Student: The target is the copper resistance protein NlpE from Gammaproteobacteria: MNKKPLIALMSVVALAACQDQKVESPQPAEQPVMADSAHSARTALDWNGIYKGSVPCSDCAGTNLLLELKMDGQYSLGRSYMDKMSAMVMEEGEFTWNDAGNAVQVGEYRFFVAENQLFLVASDEQRLVDDDGEPYTLSKDMM

The starting antibody Fv, with heavy (HC) and light (LC) chains each numbered sequentially, is: VH: EVQLQQSGPELEKPGASVKISCKASGYTFISFRINWVKQSNGKSLEWIGNILPGFGSISYNQKFKGRATLTVDKSSSTAYMQLKSLTSEDSAVYYCARKRHKIAALTYWGQGTTLTVSS VL: DIQMTQSPASLSASVGETVTITCRASKNIENQLAWYQQKQGKSPQLLVYNANNLAEGVPSRFSGSGSGTQFSLKINSLQPEDFGSYYCQHHYDLPATFGGGTKLEIK

Here is the predicted structure of the unmutated complex.
């Protein structure tokens, strides 16, 4: 039950951050197009499918995600925690696209959608990176 | 290099509120949770909670829920912890800390902020 | 909450001795245990994570061991700079509780 904070706070902060951030995607300005994303990933990419990768974890070394994005706007999300024996925890729900059609909100996570990859981004769509500067990436399971 | 620089000592009266800051540098602030830890009188350390600045998501130790509030200011790379309704039992040194990626333990620590609550 | 019982609470030893500090968890935490050193007036510093992995820069005279509910930190050939307080902490779930600490004094 914590849509809370996500919906209310995230809407206010995220929208403000995104809008203040003009840096955001749409920057006409000739912001170079991000190499891994298309203008309208929603319309141009085979984004549906199963993705795997790791994201930050509050009480562990990382969270392994198994994410399915379905064409009907539903998702299935499995979480397992690095270095722990606990079984994978499953969550289902509806994901939504941002206005630009290049990022999706999946539960508490937001992902920028690229070809065969999803990149974890903050609510203002800045990319999250690890201590080596590598983005947190979910890669599409190509089978 | 990763640095966490905390605000200076605080002296408060019972019933008041205090807000302690932790300014981060040397890494991508939005990507790592900032944890808060209490150490009273050289006793055991207590985990208070953490916040992930990129999403604003928070986990609290139930003992502190309702009295501790964790926030961030992404533009200044600063995390904050506010305590309300102070009592003398809140007198302690408070640390901010974060994990290194792929290590579940707290690798980087701030220098600590001493809070004294007295009548 | 998982209780972490650390012993001894205080310990005196001479330079060159080997000491062992123990930590017991109230439930199976697998290998999800860290050890920290805290010198007086300073912040804690990570020594060991995942029970037996030394953090970067930690001298090899430190070693961690254990799994499940019983864990130990061993310091071989004590040096003068090793005195201070030592804490265990589990990182198995939240809240990530700490042991009560061990004050190591060098004679």
């Amino acid at each position: 039950m914590n849509k809370k904070p996500l919906i209310a706070l995230m809407s206010v902060v995220a929208l403000a951050a995104c809008q203040d951030q003009k840096v955001e995607s749409p920057q006409p300005a000739e912001q170079p197009v991000m190499a891994d994303s298309a203008h309208s990933a929603r319309t141009a990419l085979d984004w549906n499918g199963i993705y795997k990768g790791s994201v930050p974890c509050s009480d562990c070394a990382g969270t392994n995600l198994l994410l399915e994005l379905k064409m009907d706007g539903q998702y299935s999300l499995g979480r397992s925690y690095m270095d722990k024996m606990s079984a994978m925890v499953m969550e289902e729900g509806e994901f939504t696209w941002n206005d630009a059609g290049n990022a999706v909100q999946v539960g508490e996570y937001r992902f920028f959608v690229a070809e065969n990859q999803l990149f974890l981004v903050a609510s203002d769509e800045q990319r999250l990176v690890d201590d080596d500067g590598e983005p947190y990436t979910l890669s599409k399971d190509m089978m | 290099e990763v640095q966490l620089q905390q605000s200076g000592p605080e002296l408060e009266k019972p019933g008041a509120s205090v807000k302690i800051s932790c300014k981060a540098s040397g890494y991508t602030f939005i990507s790592f949770r900032i944890n808060w830890v209490k150490q009273s009188n050289g006793k055991s350390l207590e985990w208070i909670g953490n916040i992930l600045p990129g999403f604003g998501s928070i986990s609290y130790n139930q003992k502190f829920k309702g009295r501790a509030t964790l926030t961030v200011d992404k533009s200044s790379s600063t995390a904050y912890m506010q305590l309300k309704s102070l009592t003398s039992e809140d007198s302690a040194v408070y640390y901010c800390a974060r994990k290194r990626h792929k290590i579940a333990a707290l690798t980087y620590w701030g220098q600590g902020t001493t809070l004294t609550v007295s009548s | 909450d998982i209780q972490m019982t650390q012993s001894p609470a205080s310990l005196s030893a001479s330079v060159g001795e080997t000491v062992t500090i123990t930590c017991r968890a109230s439930k199976n935490i697998e290998n999800q245990l860290a050890w920290y050193q805290q010198k007086q007036g300073k912040s804690p510093q990570l020594l060991v994570y995942n029970a037996n992995n030394l953090a970067e820069g930690v001298p090899s005279r430190f070693s961690g061991s254990g799994s499940g509910t019983q864990f130990s930190l061993k310091i071989n050939s004590l040096q003068p700079e090793d005195f201070g307080s030592y804490y265990c902490q589990h990182h198995y779930d939240l809240p990530a509780t700490f042991g009560g600490g061990t004050k190591l004094e060098i004679k």

Where do they meet?

Tutor: Mostly at target loops. HC covers Leu120 to Asp131, LC meets Asp83 to Met85, and both reach Ser58 to Ala61. All structures and outcomes here are computed, with a predicted interface, not an assay, deciding each verdict.

Student: What does HC Arg98→Gln do? The arginine forms a salt bridge with target Asp131.

Tutor: It is predicted to weaken binding. No reliable pose emerges, but losing the charge that pairs with Asp131 is a likely cause.

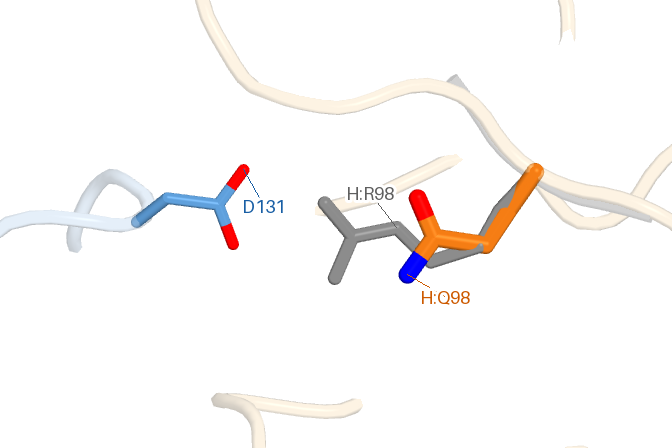
HC Arg98→Gln overlaid on the parent's pose near target Asp131, with the old side chain gray, the new orange and the target blue. Here and below, any dashes link polar atoms that lie close in one sampled model; a bond that most other predictions lack is treated as absent in the text.

Student: And LC Glu30→Ser with LC Asn50→Arg? Glu30 lies against target Lys84 and Met85, bonding to the latter's backbone; Asn50 hydrogen-bonds to target Asp83.

Tutor: The pair ranks lower. Its placement is uncertain, and either mutation could be responsible.

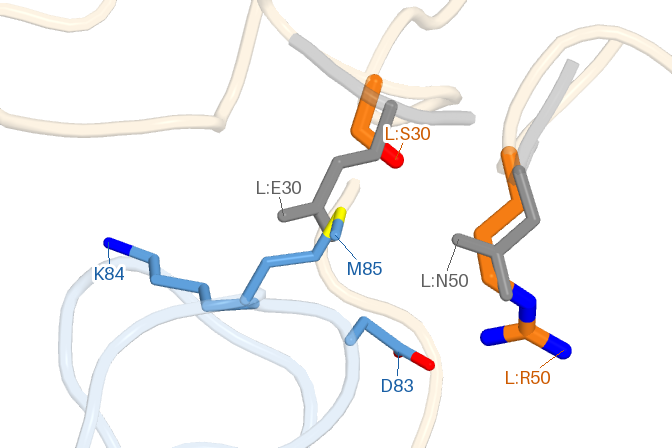
LC Glu30→Ser and Asn50→Arg near target Asp83, Lys84 and Met85.

Student: HC Ala104 rests on target Cys60 and Ala61. What about Ala104→Leu?

Tutor: That is expected to hurt. Leucine may crowd the loop, though there is no dependable pose to show it.

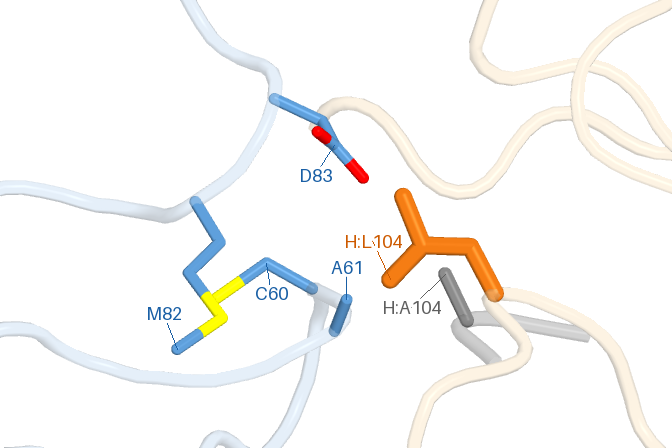
HC Ala104→Leu overlaid on the parent's pose near target Cys60, Ala61, Met82 and Asp83.

Student: And HC Ala104→Val, at the same spot?

Tutor: The predicted effect is negative, again with an unresolved pose. Perhaps even a small branched side chain fits awkwardly.

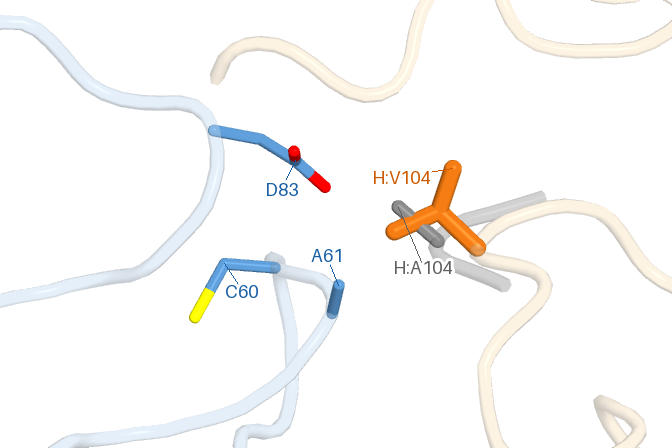
HC Ala104→Val near target Cys60, Ala61 and Asp83.

Student: How does HC Ser31→Thr fare? Serine touches target Leu128 and hydrogen-bonds to the Val129 backbone.

Tutor: It ranks lower. The hydroxyl remains, so the added methyl may disturb the fit, but the geometry is uncertain.

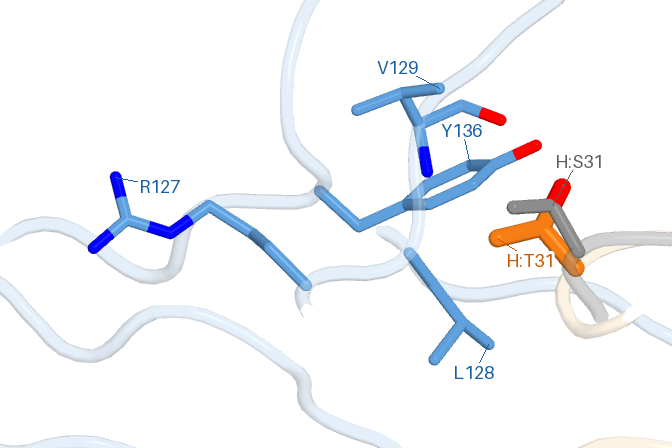
HC Ser31→Thr overlaid on the parent's pose near target Arg127, Leu128, Val129 and Tyr136.

Student: What of LC Asp93→Arg, where aspartate only grazes target Asp59 and Lys84?

Tutor: It is predicted to weaken binding. Repulsion from Lys84 is conceivable, though no trustworthy pose supports that.

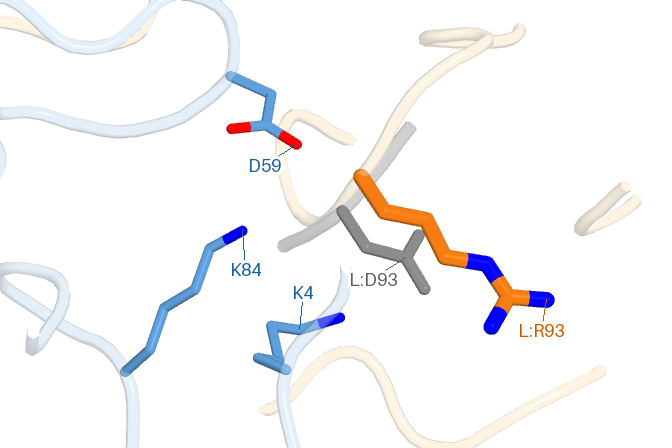
LC Asp93→Arg near target Lys4, Asp59 and Lys84.

Student: HC Arg33 leans on target Ser58. What happens with Arg33→Asn?

Tutor: The candidate ranks far higher and becomes the parent. Asparagine still touches Ser58, while HC Phe55 loses target Val121. Those contacts don't explain the gain; possibly arginine's charge is poorly accommodated without a salt bridge.

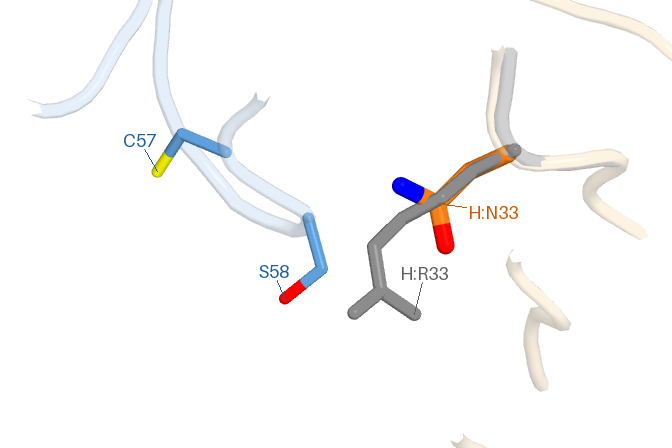
HC Arg33→Asn near target Cys57 and Ser58.

Student: From that parent, what about HC Asn33→Tyr with LC Asp93→Asn? One touches target Ser58; the other skims Asp59 and Lys84.

Tutor: Together they are predicted to strengthen binding, and both carry forward. Tyrosine spreads over target Pro56, Cys57 and Ser58, HC Asn50 gains a hydrogen bond to Ser58, and LC Asn93 stays peripheral. The ring's broader packing plausibly helps, but neither mutation is isolated.

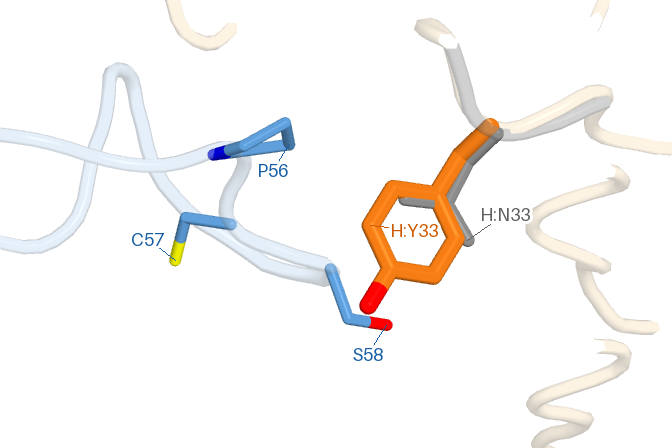
HC Asn33→Tyr near target Pro56, Cys57 and Ser58.

Student: And HC Ile30→Tyr? Isoleucine sits against target Gln126 and Leu128.

Tutor: This is expected to hurt. Tyrosine keeps Gln126 and hydrogen-bonds to target Asp124, but leaves Leu128. An exposed polar bond probably cannot repay the lost hydrophobic contact.

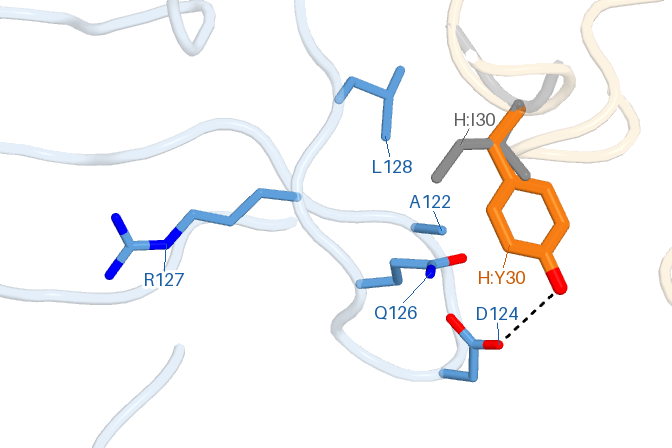
HC Ile30→Tyr near target Ala122, Asp124, Gln126, Arg127 and Leu128.

Student: HC Phe55 now contacts target Tyr109, Leu120 and Leu128. What does Phe55→Leu do?

Tutor: Its predicted effect is positive, making it the new parent. Leucine retains only Tyr109 and Leu120. LC Gln32 gains packing against target Asp83, while HC Lys74 loses its salt bridge to target Asp124. The smaller hydrophobic side chain may let the whole Fv settle better.

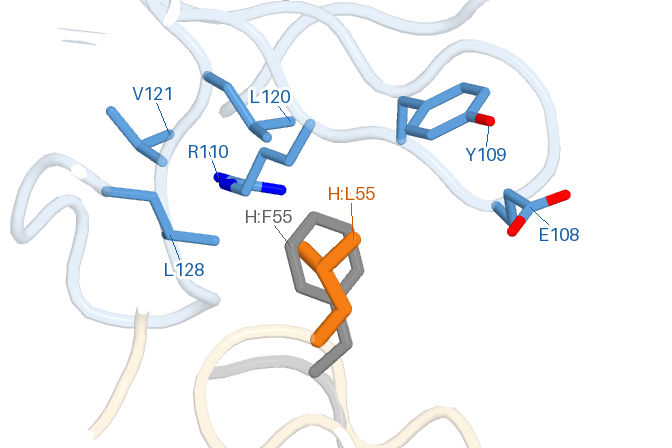
HC Phe55→Leu near target Glu108, Tyr109, Arg110, Leu120, Val121 and Leu128.

Student: How about HC Ala104→Phe with LC Asn50→Arg? Alanine meets target Cys60 and Ala61; asparagine bonds to Asp83.

Tutor: The combination ranks lower. Phenylalanine keeps both contacts, but arginine hardly reaches Asp83, and HC Asn50 loses its bond to target Ser58. Bulk at either position could be shifting the interface.

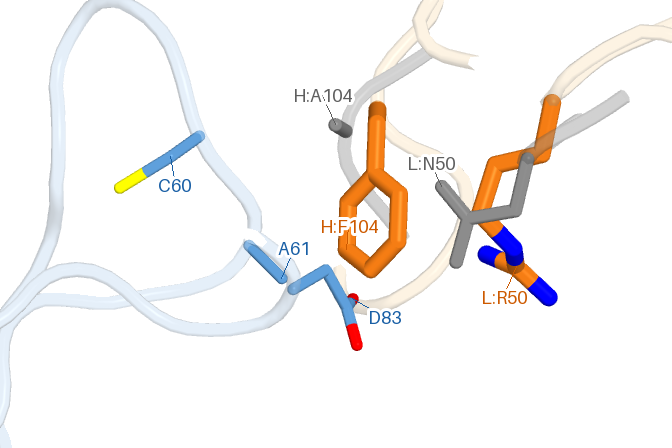
HC Ala104→Phe and LC Asn50→Arg near target Cys60, Ala61 and Asp83.

Student: And HC Ala104→Pro, against those same Cys60 and Ala61?

Tutor: Predicted binding is about unchanged, so alanine stays. Proline preserves both contacts, though LC Gln32 loses its packing against target Asp83. The compact ring may fit where projecting side chains struggle, although leucine and valine belong to an earlier parent.

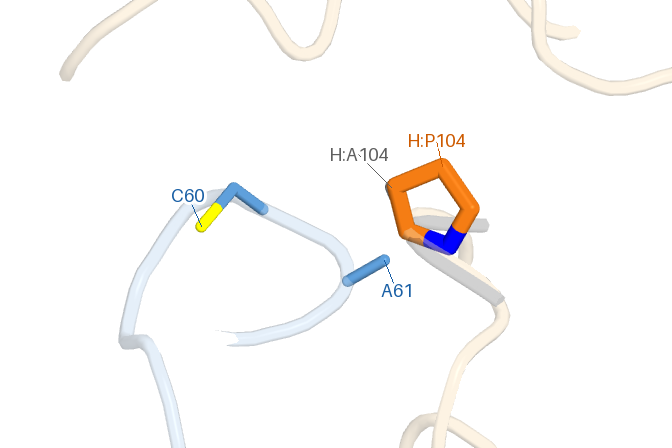
HC Ala104→Pro near target Cys60 and Ala61.

Student: What about HC Ser57→Arg with LC Gln32→Asn? Serine brushes target Glu108; glutamine lies against target Asp83 and Lys84, bonding to the Asp83 backbone.

Tutor: They rank level with the parent, and neither is kept. Arginine makes a salt bridge to Glu108; asparagine holds the backbone bond but loses the packing. The effects might cancel, or both be small.

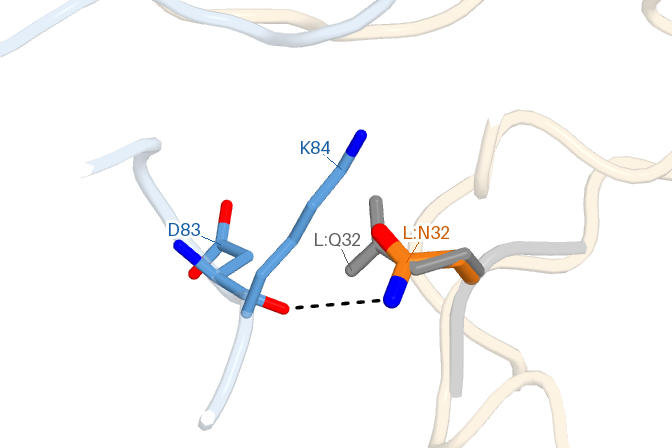
LC Gln32→Asn near target Asp83 and Lys84.

Student: HC Phe32 covers target Asp130 and Asp131. What does Phe32→His do?

Tutor: The predicted effect is neutral, and phenylalanine remains. Histidine keeps only Asp130, while HC Arg100 gains contact with Asp131 and a salt bridge to target Asp132, perhaps compensating.

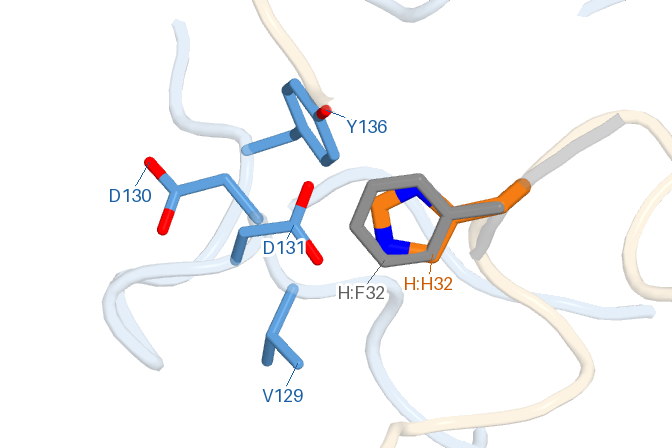
HC Phe32→His near target Val129, Asp130, Asp131 and Tyr136.

Student: And HC Ser57→Arg alone, from that glancing contact with target Glu108?

Tutor: It is expected neither to help nor to hurt, so it is set aside. Arginine packs and pairs with Glu108, and HC Arg100 touches target Asp131. A salt bridge at the rim may barely repay the water it displaces.

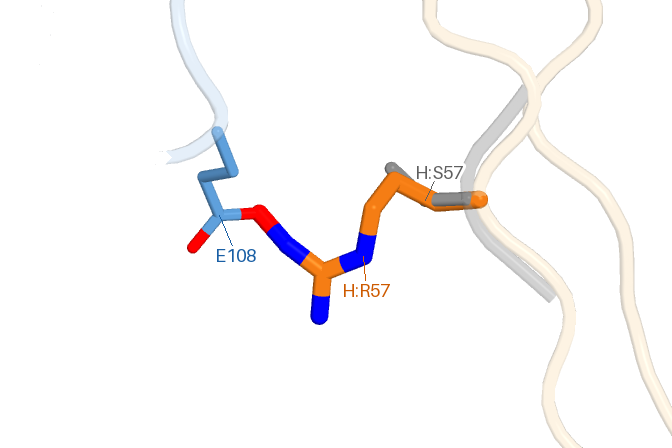
HC Ser57→Arg near target Glu108.

Student: How do HC Phe32→Met and LC Asn50→Thr fare? The former residue covers target Asp130 and Asp131; the latter bonds to Asp83.

Tutor: They rank about the same, leaving the parent in place. Methionine keeps both contacts and HC Arg100 gains Asp131, but threonine makes no stable contact and LC Gln32 loses its Asp83 packing. The LC Asn50 bond seems dispensable, at least in this pairing.

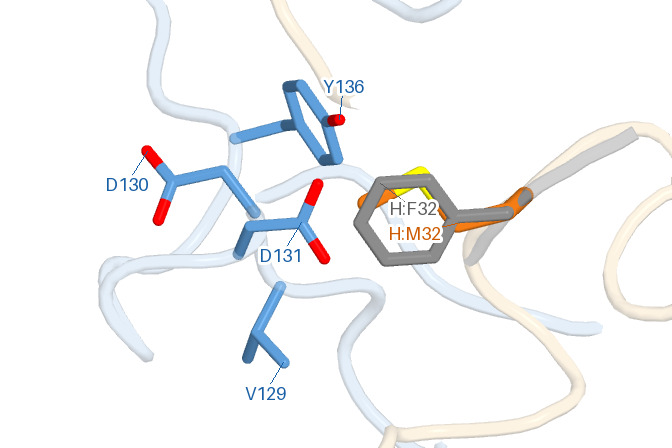
HC Phe32→Met near target Val129, Asp130, Asp131 and Tyr136.

Student: What about LC His91→Tyr? Histidine scarcely meets target Asp59 and Lys84.

Tutor: Predicted binding hardly moves, and histidine stays. The tyrosine's backbone bonds to Lys84, while HC Ala104 loses target Ala61, possibly an even trade.

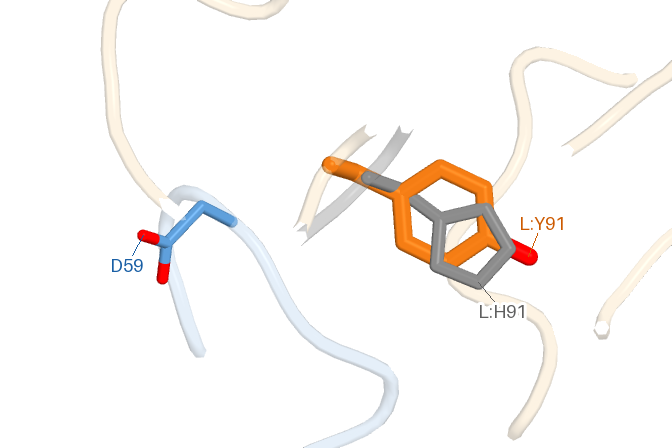
LC His91→Tyr near target Asp59.

Student: Which design comes out best?

Tutor: The one carrying HC Arg33→Tyr, HC Phe55→Leu and LC Asp93→Asn. It ranks far above the start, with a confidently predicted interface. Its sequence is: VH: EVQLQQSGPELEKPGASVKISCKASGYTFISFYINWVKQSNGKSLEWIGNILPGLGSISYNQKFKGRATLTVDKSSSTAYMQLKSLTSEDSAVYYCARKRHKIAALTYWGQGTTLTVSS VL: DIQMTQSPASLSASVGETVTITCRASKNIENQLAWYQQKQGKSPQLLVYNANNLAEGVPSRFSGSGSGTQFSLKINSLQPEDFGSYYCQHHYNLPATFGGGTKLEIK

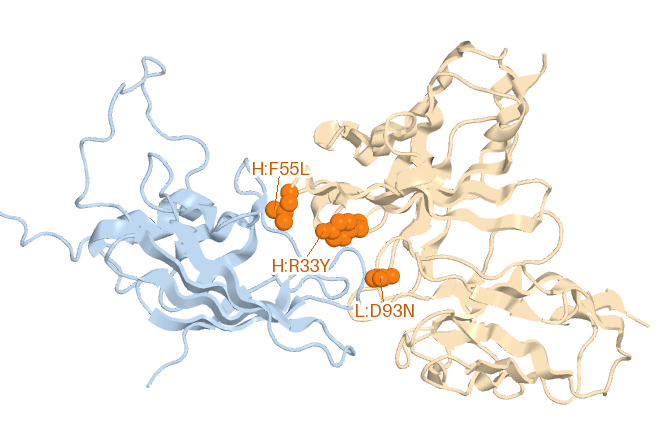
The final complex, with the target pale blue, the binder pale orange and side chains differing from the start as orange spheres.

Student: So what does this target want?

Tutor: The predictions favor an uncharged HC residue 33 against target Pro56 to Ser58, with tyrosine in the best design, and HC Leu55 against target Tyr109 and Leu120. They favor keeping HC Arg98's charge at target Asp131, hydrophobic HC Ile30 on Leu128, small HC Ser31 at the Val129 backbone, and compact alanine or proline at HC 104.

The modelled interface also rests on hydrogen bonds from HC Lys99 to the target's Cys57 to Cys60 loop, from HC His101 to Asp131, and from LC Glu30, Gln32 and Tyr92 to Asp83 through Met85, though none of these positions is varied alone. HC 32, HC 57 and LC 91 appear more forgiving.

The predictions discourage arginine at HC 33 and LC 93, and branched side chains at HC 104. LC Arg50 is suspect too, though it appears only in pairs. Despite this site's many acidic residues, an extra salt bridge brings no predicted gain by itself.